Client: A single tyrosine stands among the leucines, phenylalanines and charged residues of this site on the target, an RNA polymerase sigma-70 region 2 domain-containing protein from Bacteroidota. What should a binder offer it and its neighbours?

The target sequence is: MSFIKLYPLSVKRLSDEEIVAGLRKRDNRVLQYIYKNSFTPVKQLILHNGGSETDAEDIFQEALIVVFKKLRDEPDFKLNAAFSTYIYSIARLLWLKHLRQIKKIEIDPLNRDMEERIEFEEPSPVEDKDLRMAIYQRTLLKIPEDCQKILQLTAQDLSSSEIAEQLGFRSEGYVRKRRHFCKEYLVNKIKDDPDYQAMFTD

The starting minibinder, 73 residues long, is: NRLSYMEFLAKFLSAWMQLDRKIDEIRNSDDDSDEAEELLRELERAMERAEEDYRRERRRYRRERERERRRRR

Here is the predicted structure of the unmutated complex.
Amino acid sequence: MSFIKLYPLSVKRLSDEEIVAGLRKRDNRVLQYIYKNSFTPVKQLILHNGGSETDAEDIFQEALIVVFKKLRDEPDFKLNAAFSTYIYSIARLLWLKHLRQIKKIEIDPLNRDMEERIEFEEPSPVEDKDLRMAIYQRTLLKIPEDCQKILQLTAQDLSSSEIAEQLGFRSEGYVRKRRHFCKEYLVNKIKDDPDYQAMFTD
Amino acid sequence: NRLSYMEFLAKFLSAWMQLDRKIDEIRNSDDDSDEAEELLRELERAMERAEEDYRRERRRYRRERERERRRRR
Repeated sequence: MSFIKLYPLSVKRLSDEEIVAGLRKRDNRVLQYIYKNSFTPVKQLILHNGGSETDAEDIFQEALIVVFKKLRDEPDFKLNAAFSTYIYSIARLLWLKHLRQIKKIEIDPLNRDMEERIEFEEPSPVEDKDLRMAIYQRTLLKIPEDCQKILQLTAQDLSSSEIAEQLGFRSEGYVRKRRHFCKEYLVNKIKDDPDYQAMFTD
Repeated sequence: NRLSYMEFLAKFLSAWMQLDRKIDEIRNSDDDSDEAEELLRELERAMERAEEDYRRERRRYRRERERERRRRR
């Protein structure tokens, strides 16, 4: 499992009410939050059901516009499920519609009976990569602040000497030793995560 | 997904929503002056240009992804 990758990520979670209010205000920070935190289940759904990652990105964009128009046009509309669940179900319907349109255009007589019985394969709850990233993100906030900085810079491919210089540590040797400790500490904290433990049980 | 394409999608949606708000405010106002109608038309044209730019960039991105997929062969 790769614990250290790319960018520092925002880990503050928004409530469903904050997301809806932010969408109604057209708040760009809420939009970015939605793209970062609600896309993965949609991506897995599309990938499992004949789509590409680009298809998943396009379907998610379409779903978000649908949700926004609903919230704009119905000021009193209230979610009766989590926001991620709501946008997922819209994306699912949009992709199903897309699949029906493809089959309609590319009709094969031998496959006609199958067109009427489109079966969605629901992905496993969170693909392994995306679950590991979610666990990593929330666990990163639970380790010491210097560890957070060291590991984030390591993910940017900075050497121990560059990290020491940027963060004001006394030597690259200290950074190398501290980074090793930080990595082990993070791994142990990840192993304490209930979702991580669930990956190994039925 | 957290790459430049997703950032492009988010930026487009943000800009689209801002234009949508201004258009909605004018359409729902009681202001039917020539100035309001002119502003509405200009905002609607800006929306059309933004949507056209979005579709053009999306087509470019999809072509790049197809070329990358083909090169793996």

Consultant: We can follow that swap by swap. The structures, and whether binding rises or falls, are computed predictions that no measurement has confirmed. Each round changes the best binder so far, the parent sequence, and is compared with it. Swapped residues always belong to the binder, and the partners they touch to the target.

Client: What comes of Met6 to Leu with Leu13 to Ser?

Consultant: Met6 rests against the target's Tyr35, Phe39 and Glu57, and Leu13 against Leu31, Tyr35, Leu64 and Ile65. Predicted binding is much weaker, and the binder cannot be placed reliably. A small, polar serine probably leaves that hydrophobic patch uncovered, though either swap could be responsible.

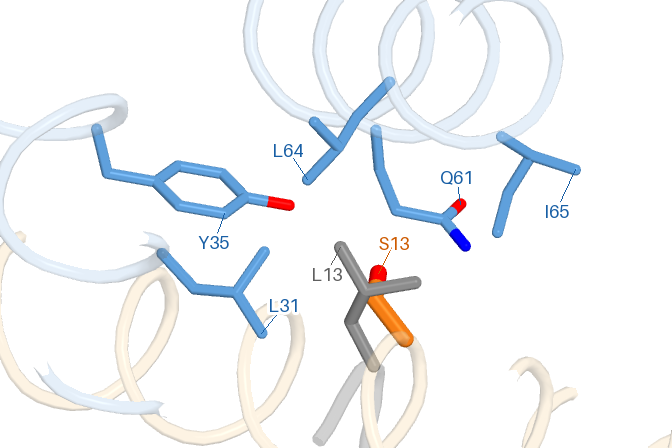
Leu13 to Ser is shown with the old side chain gray, the new one orange, and target Leu31, Tyr35, Gln61, Leu64 and Ile65 blue. Each close-up shows one of several predicted models, with close polar atoms joined by dashes; the discussion ignores those that don't recur across predictions.

Client: And Leu9 to Gln with Arg69 to Glu?

Consultant: Leu9, on the first helix, contacts target Tyr35, Glu57 and Gln61; Arg69, on the second, grazes Ser52. Predicted binding is stronger, so both swaps enter the parent sequence. Gln9 adds hydrogen bonds to Asp58 and the backbone of Glu57, while Glu69 has no lasting partner. An amide plausibly suits this polar patch, but neither swap is tested alone.

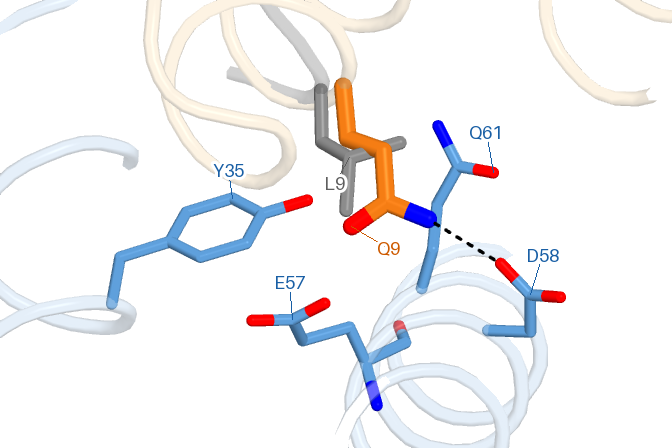
Leu9 to Gln appears beside target Tyr35, Glu57, Asp58 and Gln61.

Client: What about Arg27 to Leu?

Consultant: Arg27, on the first helix, makes no consistent contact with the target. Predicted binding is essentially unchanged, and the parent sequence stays. Leucine finds no partner either, which probably explains the indifference.

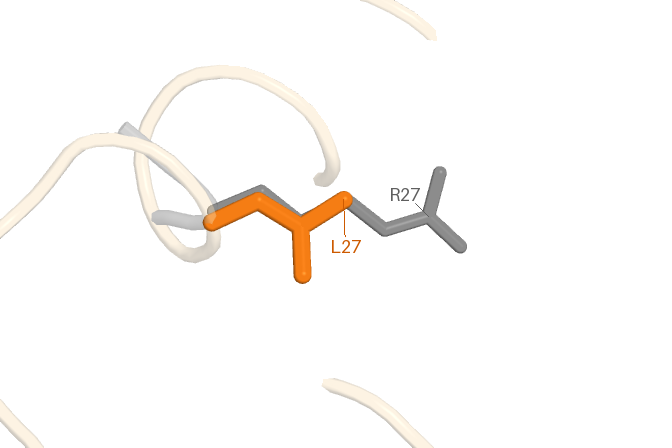
Arg27 to Leu is shown with no target residue near enough to draw.

Client: How about Ser4 to Asn with Gln18 to Lys?

Consultant: Ser4 sits in a loop without a regular partner, and Gln18 only brushes target Arg26. The pair makes predicted binding far weaker, leaving no dependable model of the complex. Such sparse original contacts do not explain the loss.

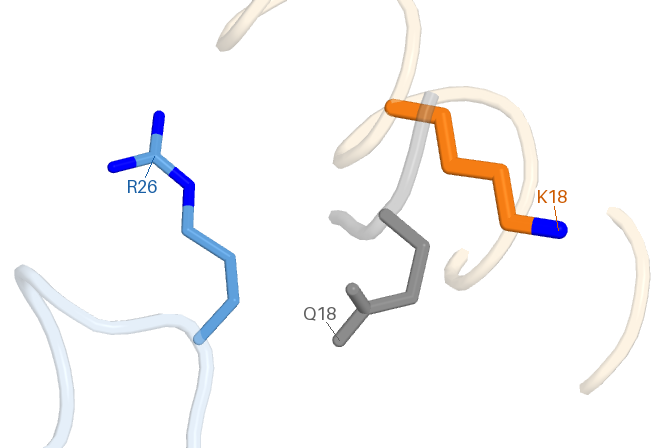
Gln18 to Lys appears beside target Arg26.

Client: What happens with Met6 to Phe and Phe12 to Asn?

Consultant: Met6 lies against target Tyr35, Phe39 and Glu57, while Phe12 just reaches Gln61. Predicted binding is much weaker, and the binder's position becomes uncertain. A rigid ring may fit poorly where methionine can bend, or asparagine may destabilize the helix.

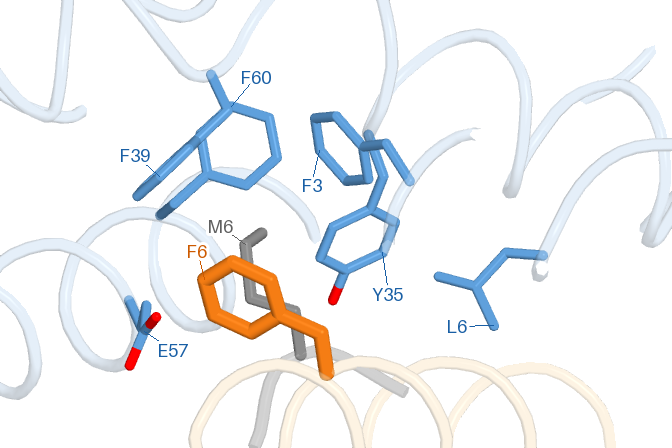
Met6 to Phe is laid onto the parent's pose, near target Tyr35, Phe39, Glu57 and Phe60.

Client: And Gln18 to Arg by itself?

Consultant: Gln18 has only that glancing contact with target Arg26. Here predicted binding is weaker. Arg18 holds no partner; elsewhere, binder Ser14 loses its hydrogen bond to Asn28, while binder Met17 gains contact with Leu31. The helix may shift a little, at the cost of that bond.

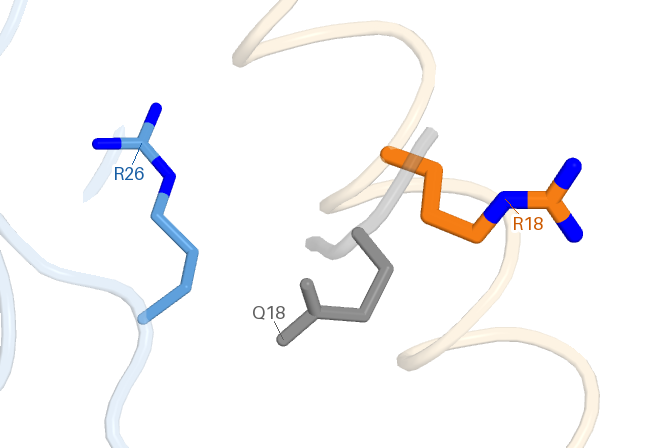
Gln18 to Arg is shown next to target Arg26.

Client: What does Leu13 to Tyr do?

Consultant: In the parent sequence, Leu13 nestles among target Leu31, Leu64 and Ile65. This swap alone makes predicted binding far weaker, with no trustworthy placement. Tyrosine and the earlier serine differ greatly in size but both carry a hydroxyl, suggesting that the patch prefers a medium-sized, nonpolar side chain.

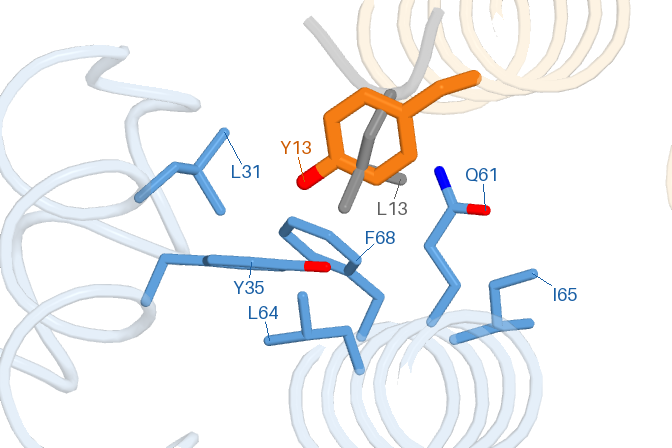
Leu13 to Tyr appears among target Leu31, Tyr35, Leu64, Ile65 and Phe68.

Client: How does the round with Asn1 to Gln and Asp20 to Trp go?

Consultant: Asn1, in the opening loop, has no stable contact. Asp20 forms salt bridges with target Arg26 and Arg72 and leans on Phe68. Predicted binding is much weaker, and no clear arrangement emerges. Replacing the acid between two arginines with a bulky ring is the likelier cause, though it is not isolated.

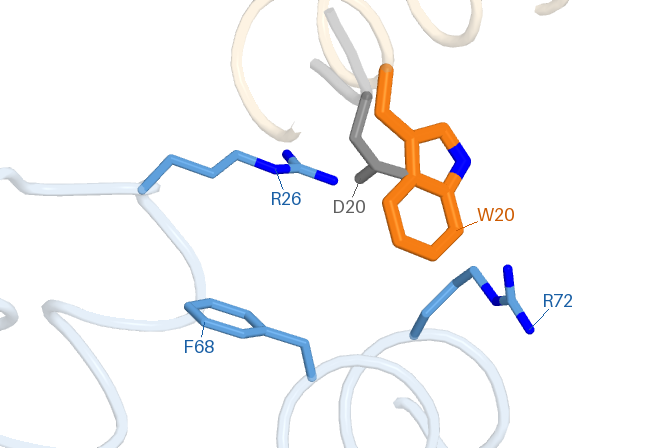
Asp20 to Trp is shown with target Arg26, Phe68 and Arg72.

Client: What about Tyr5 to Arg?

Consultant: Tyr5 lies across target Glu57 and Asp58, hydrogen bonding to the latter. The result is weaker predicted binding. Arg5 forms salt bridges with both acids, but binder Arg65 loses its links to Thr54 and Glu57. The two arginines may compete for one acidic patch, so matching charges need not bring a gain.

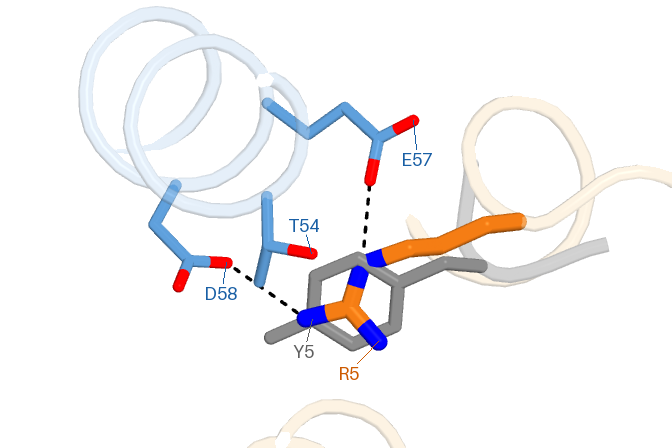
Tyr5 to Arg appears beside target Thr54, Glu57 and Asp58.

Client: And Met6 to Tyr with Gln9 to Thr?

Consultant: Met6 touches target Tyr35, Phe39 and Glu57, and Gln9 hydrogen bonds with Glu57, Asp58 and Gln61. Predicted binding comes out far weaker, without a reliable complex to inspect. Tyrosine may crowd its neighbours, and threonine may be too short to replace glutamine.

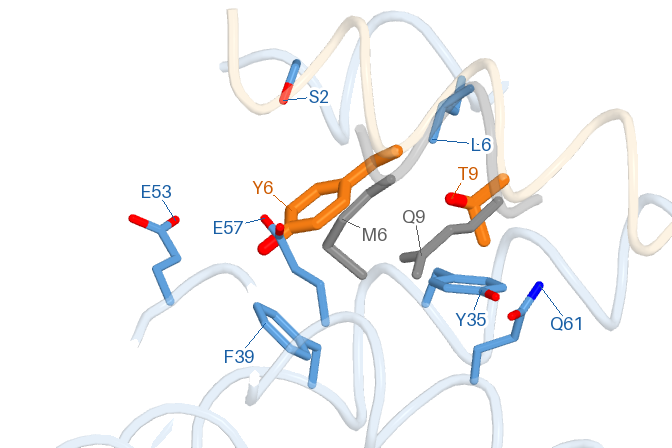
Met6 to Tyr and Gln9 to Thr are laid onto the parent's pose, near target Tyr35, Phe39, Glu57 and Gln61.

Client: What if Met6 to Tyr comes with Glu7 to Asp instead?

Consultant: Met6 has those same partners, and Glu7 rests on the target's Leu6. Again predicted binding is much weaker and the placement unresolved. Every replacement for Met6 accompanies a large loss, hinting that its slender, flexible chain matters, although each comes with a second swap.

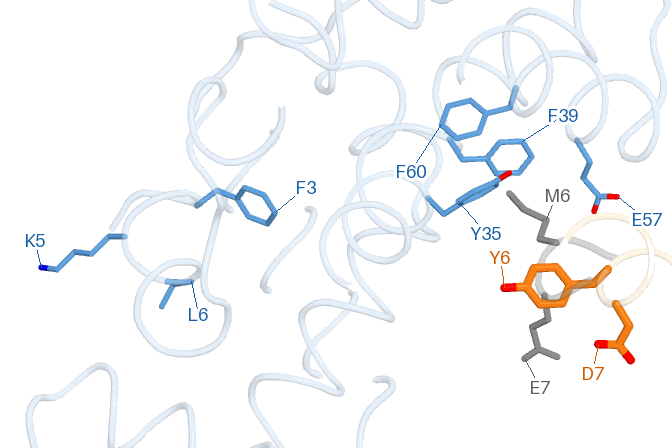
Met6 to Tyr and Glu7 to Asp appear with target Leu6, Tyr35, Phe39 and Glu57.

Client: What follows from Glu7 to His with Arg65 to Phe?

Consultant: Glu7 contacts target Leu6, while Arg65 makes a hydrogen bond to Thr54 and a salt bridge to Glu57. Far weaker binding is predicted, with no convincing fit. Phenylalanine cannot make either polar link, which may contribute, but so may the histidine.

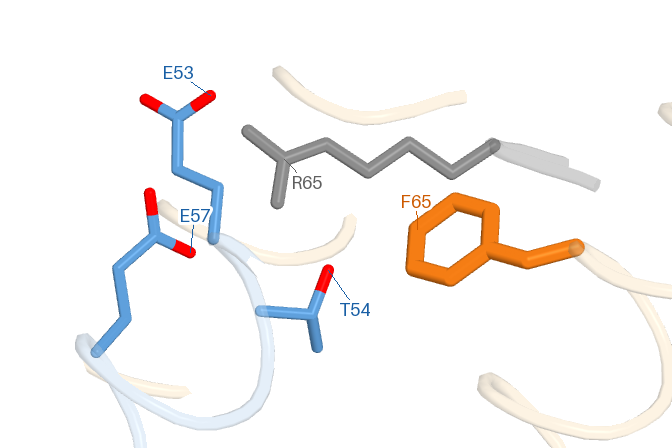
Arg65 to Phe is shown beside target Glu53, Thr54 and Glu57.

Client: And Asn1 to Gln with Ala10 to Gln?

Consultant: Asn1 has no regular partner, and Ala10 touches target Tyr35, the tyrosine you mention. Predicted binding is stronger, and both swaps carry forward. Gln1 stays unengaged, while Gln10 lies against Tyr35. A longer side chain may cover the ring better, but the unchanged partners leave the reason open.

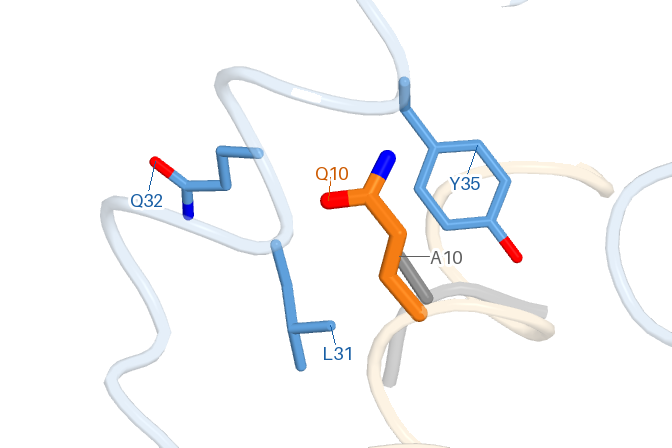
Ala10 to Gln appears with target Leu31, Gln32 and Tyr35.

Client: How do Gln9 to Thr and Trp16 to Tyr fare?

Consultant: Gln9 hydrogen bonds to target Glu57 and Asp58 and touches Gln61; Trp16 spans Ile65, Phe68 and Lys69. Together the swaps leave predicted binding much weaker. Thr9 retains only contact with Gln61, and Tyr16 no longer reaches Lys69. Both replacements seem too small for their places.

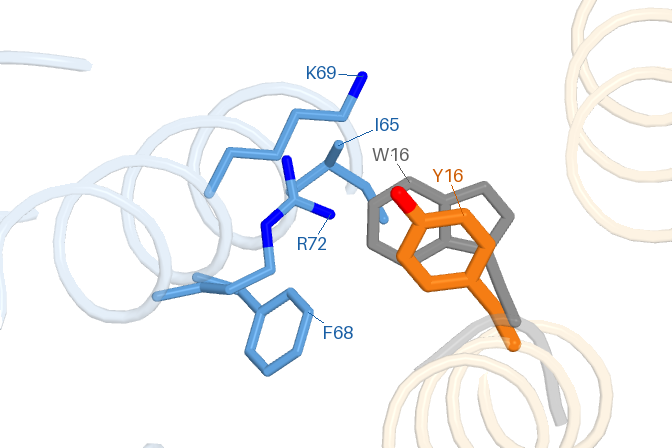
Trp16 to Tyr is shown against target Ile65, Phe68, Lys69 and Arg72.

Client: What about Gln18 to Glu with Asp20 to Tyr?

Consultant: Gln18 skims target Arg26, and Asp20 pairs with both Arg26 and Arg72. Predicted binding is far weaker. Glu18 gains a salt bridge to Arg26, Tyr20 contacts Phe68 and Lys69 and hydrogen bonds to Arg72, and binder Asp24 also meets Arg72. These additions apparently cannot replace one acid joining both arginines, though Glu18 may itself do harm.

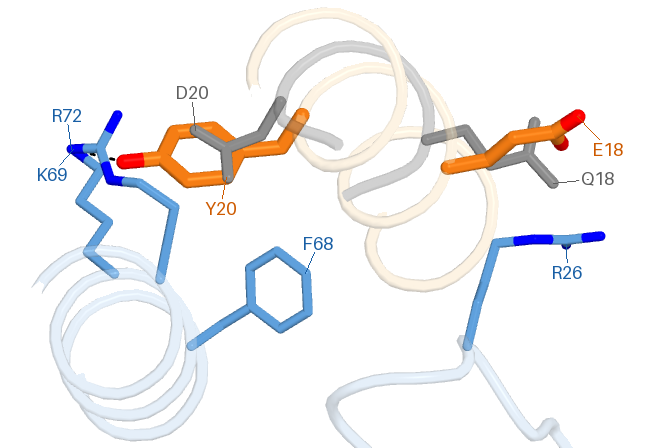
Asp20 to Tyr and Gln18 to Glu appear with target Arg26, Phe68, Lys69 and Arg72.

Client: And Asp20 to Ile with Arg65 to Leu?

Consultant: Asp20 bridges those two target arginines, and Arg65 holds Thr54 and Glu57. This round gives weaker predicted binding. Ile20 rests on Phe68 and Arg72, and Leu65 hardly reaches Thr54. Binder Leu13 trades Leu64 for Tyr35 and Gln61. The lost charge pairs are a likely cause, perhaps cushioned by a new one between binder Asp24 and Arg72.

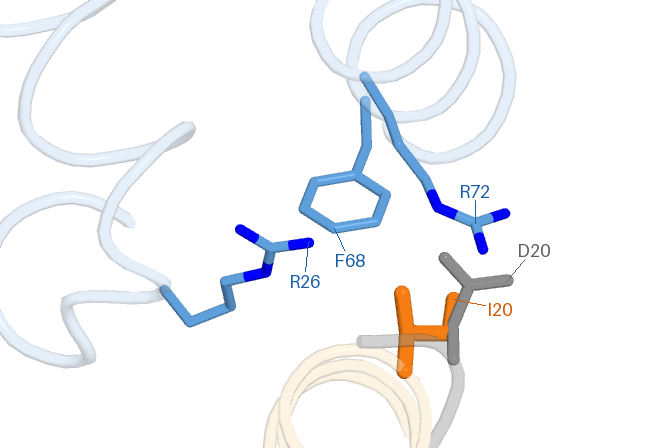
Asp20 to Ile is shown among target Arg26, Phe68 and Arg72.

Client: What does Gln10 to Arg bring?

Consultant: Gln10 touches only target Tyr35. Predicted binding becomes stronger, and Arg10 joins the parent sequence. It stretches along Leu31, Gln32 and Tyr35 and hydrogen bonds to Asn28. Elsewhere, binder Met6 reaches Phe60, and target Gln61 bonds to the backbone of binder Gln9 while losing binder Tyr54. Reach with a polar tip probably helps, fitting the progression from alanine through glutamine.

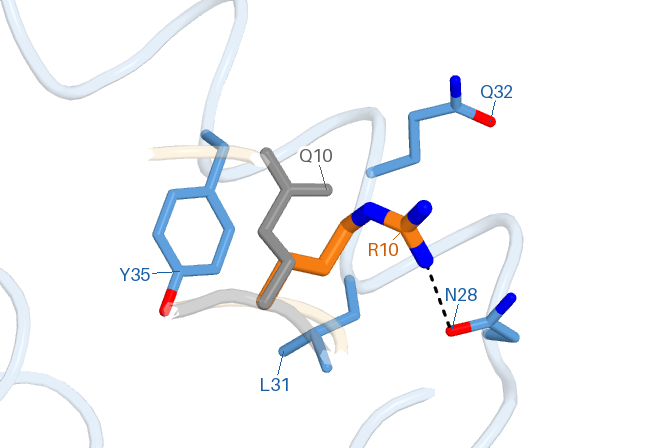
Gln10 to Arg appears beside target Asn28, Leu31, Gln32 and Tyr35.

Client: And Met47 to Glu with Arg62 to Leu?

Consultant: Both sit on the second helix. Met47 has no lasting target contact, while Arg62 touches Thr54 and forms salt bridges with Asp55 and Asp58. Stronger binding is predicted, and both swaps are kept. Glu47 has no partner, and Leu62 retains only Thr54. Binder Arg58 now pairs with Asp58 and binder Tyr54 regains its bond to Gln61, though Met6 loses Phe60 and Gln9 its bond to Glu57. Removing one arginine may free its neighbour, but neither swap can take the credit alone.

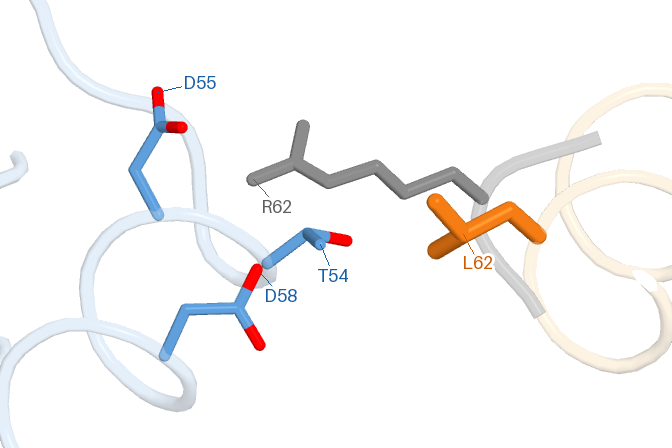
Arg62 to Leu is shown with target Thr54, Asp55 and Asp58.

Client: Which design comes out best overall?

Consultant: That one, with predicted binding far stronger than at the start and a confidently modelled interface. It carries Gln1, Gln9, Arg10, Glu47, Leu62 and Glu69.

Its sequence is: QRLSYMEFQRKFLSAWMQLDRKIDEIRNSDDDSDEAEELLRELERAEERAEEDYRRERRRYLREREREERRRR

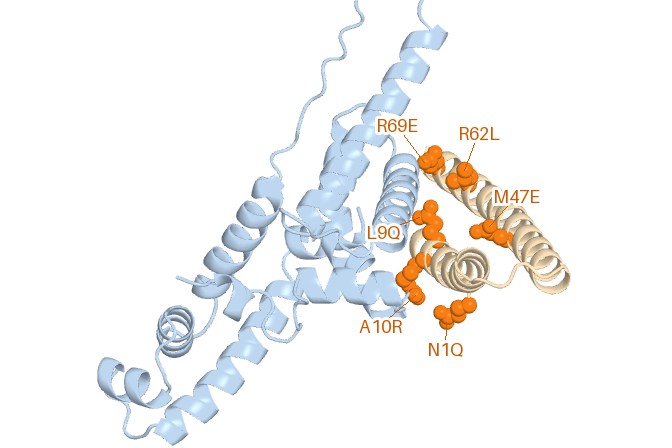
The whole final complex shows the target pale blue, the binder pale orange, and side chains that differ from the start as orange spheres.

Client: So what does this target want from a binder?

Consultant: The predictions favor a first helix with a closely fitted hydrophobic face: flexible Met6 against target Tyr35 and Phe39, medium-sized Leu13 among Leu31, Leu64 and Ile65, and broad Trp16 with Met17 around Phe68. Alongside, they favor long polar side chains, with binder Gln9 bonding to Asp58 and binder Arg10 lying along Tyr35.

At one end, the target's Arg26 and Arg72 appear to want a small acid, the binder's Asp20. At the other, target Glu57 and Asp58 are served by binder Tyr5, Arg58 and Arg65, with leucine acceptable at position 62.

Single swaps argue against tyrosine at binder position 13 and arginine at 5 or 18. Less directly, through paired swaps, the predictions also discourage replacing Met6, shrinking Gln9 or Trp16, and removing the charge from Asp20 or Arg65.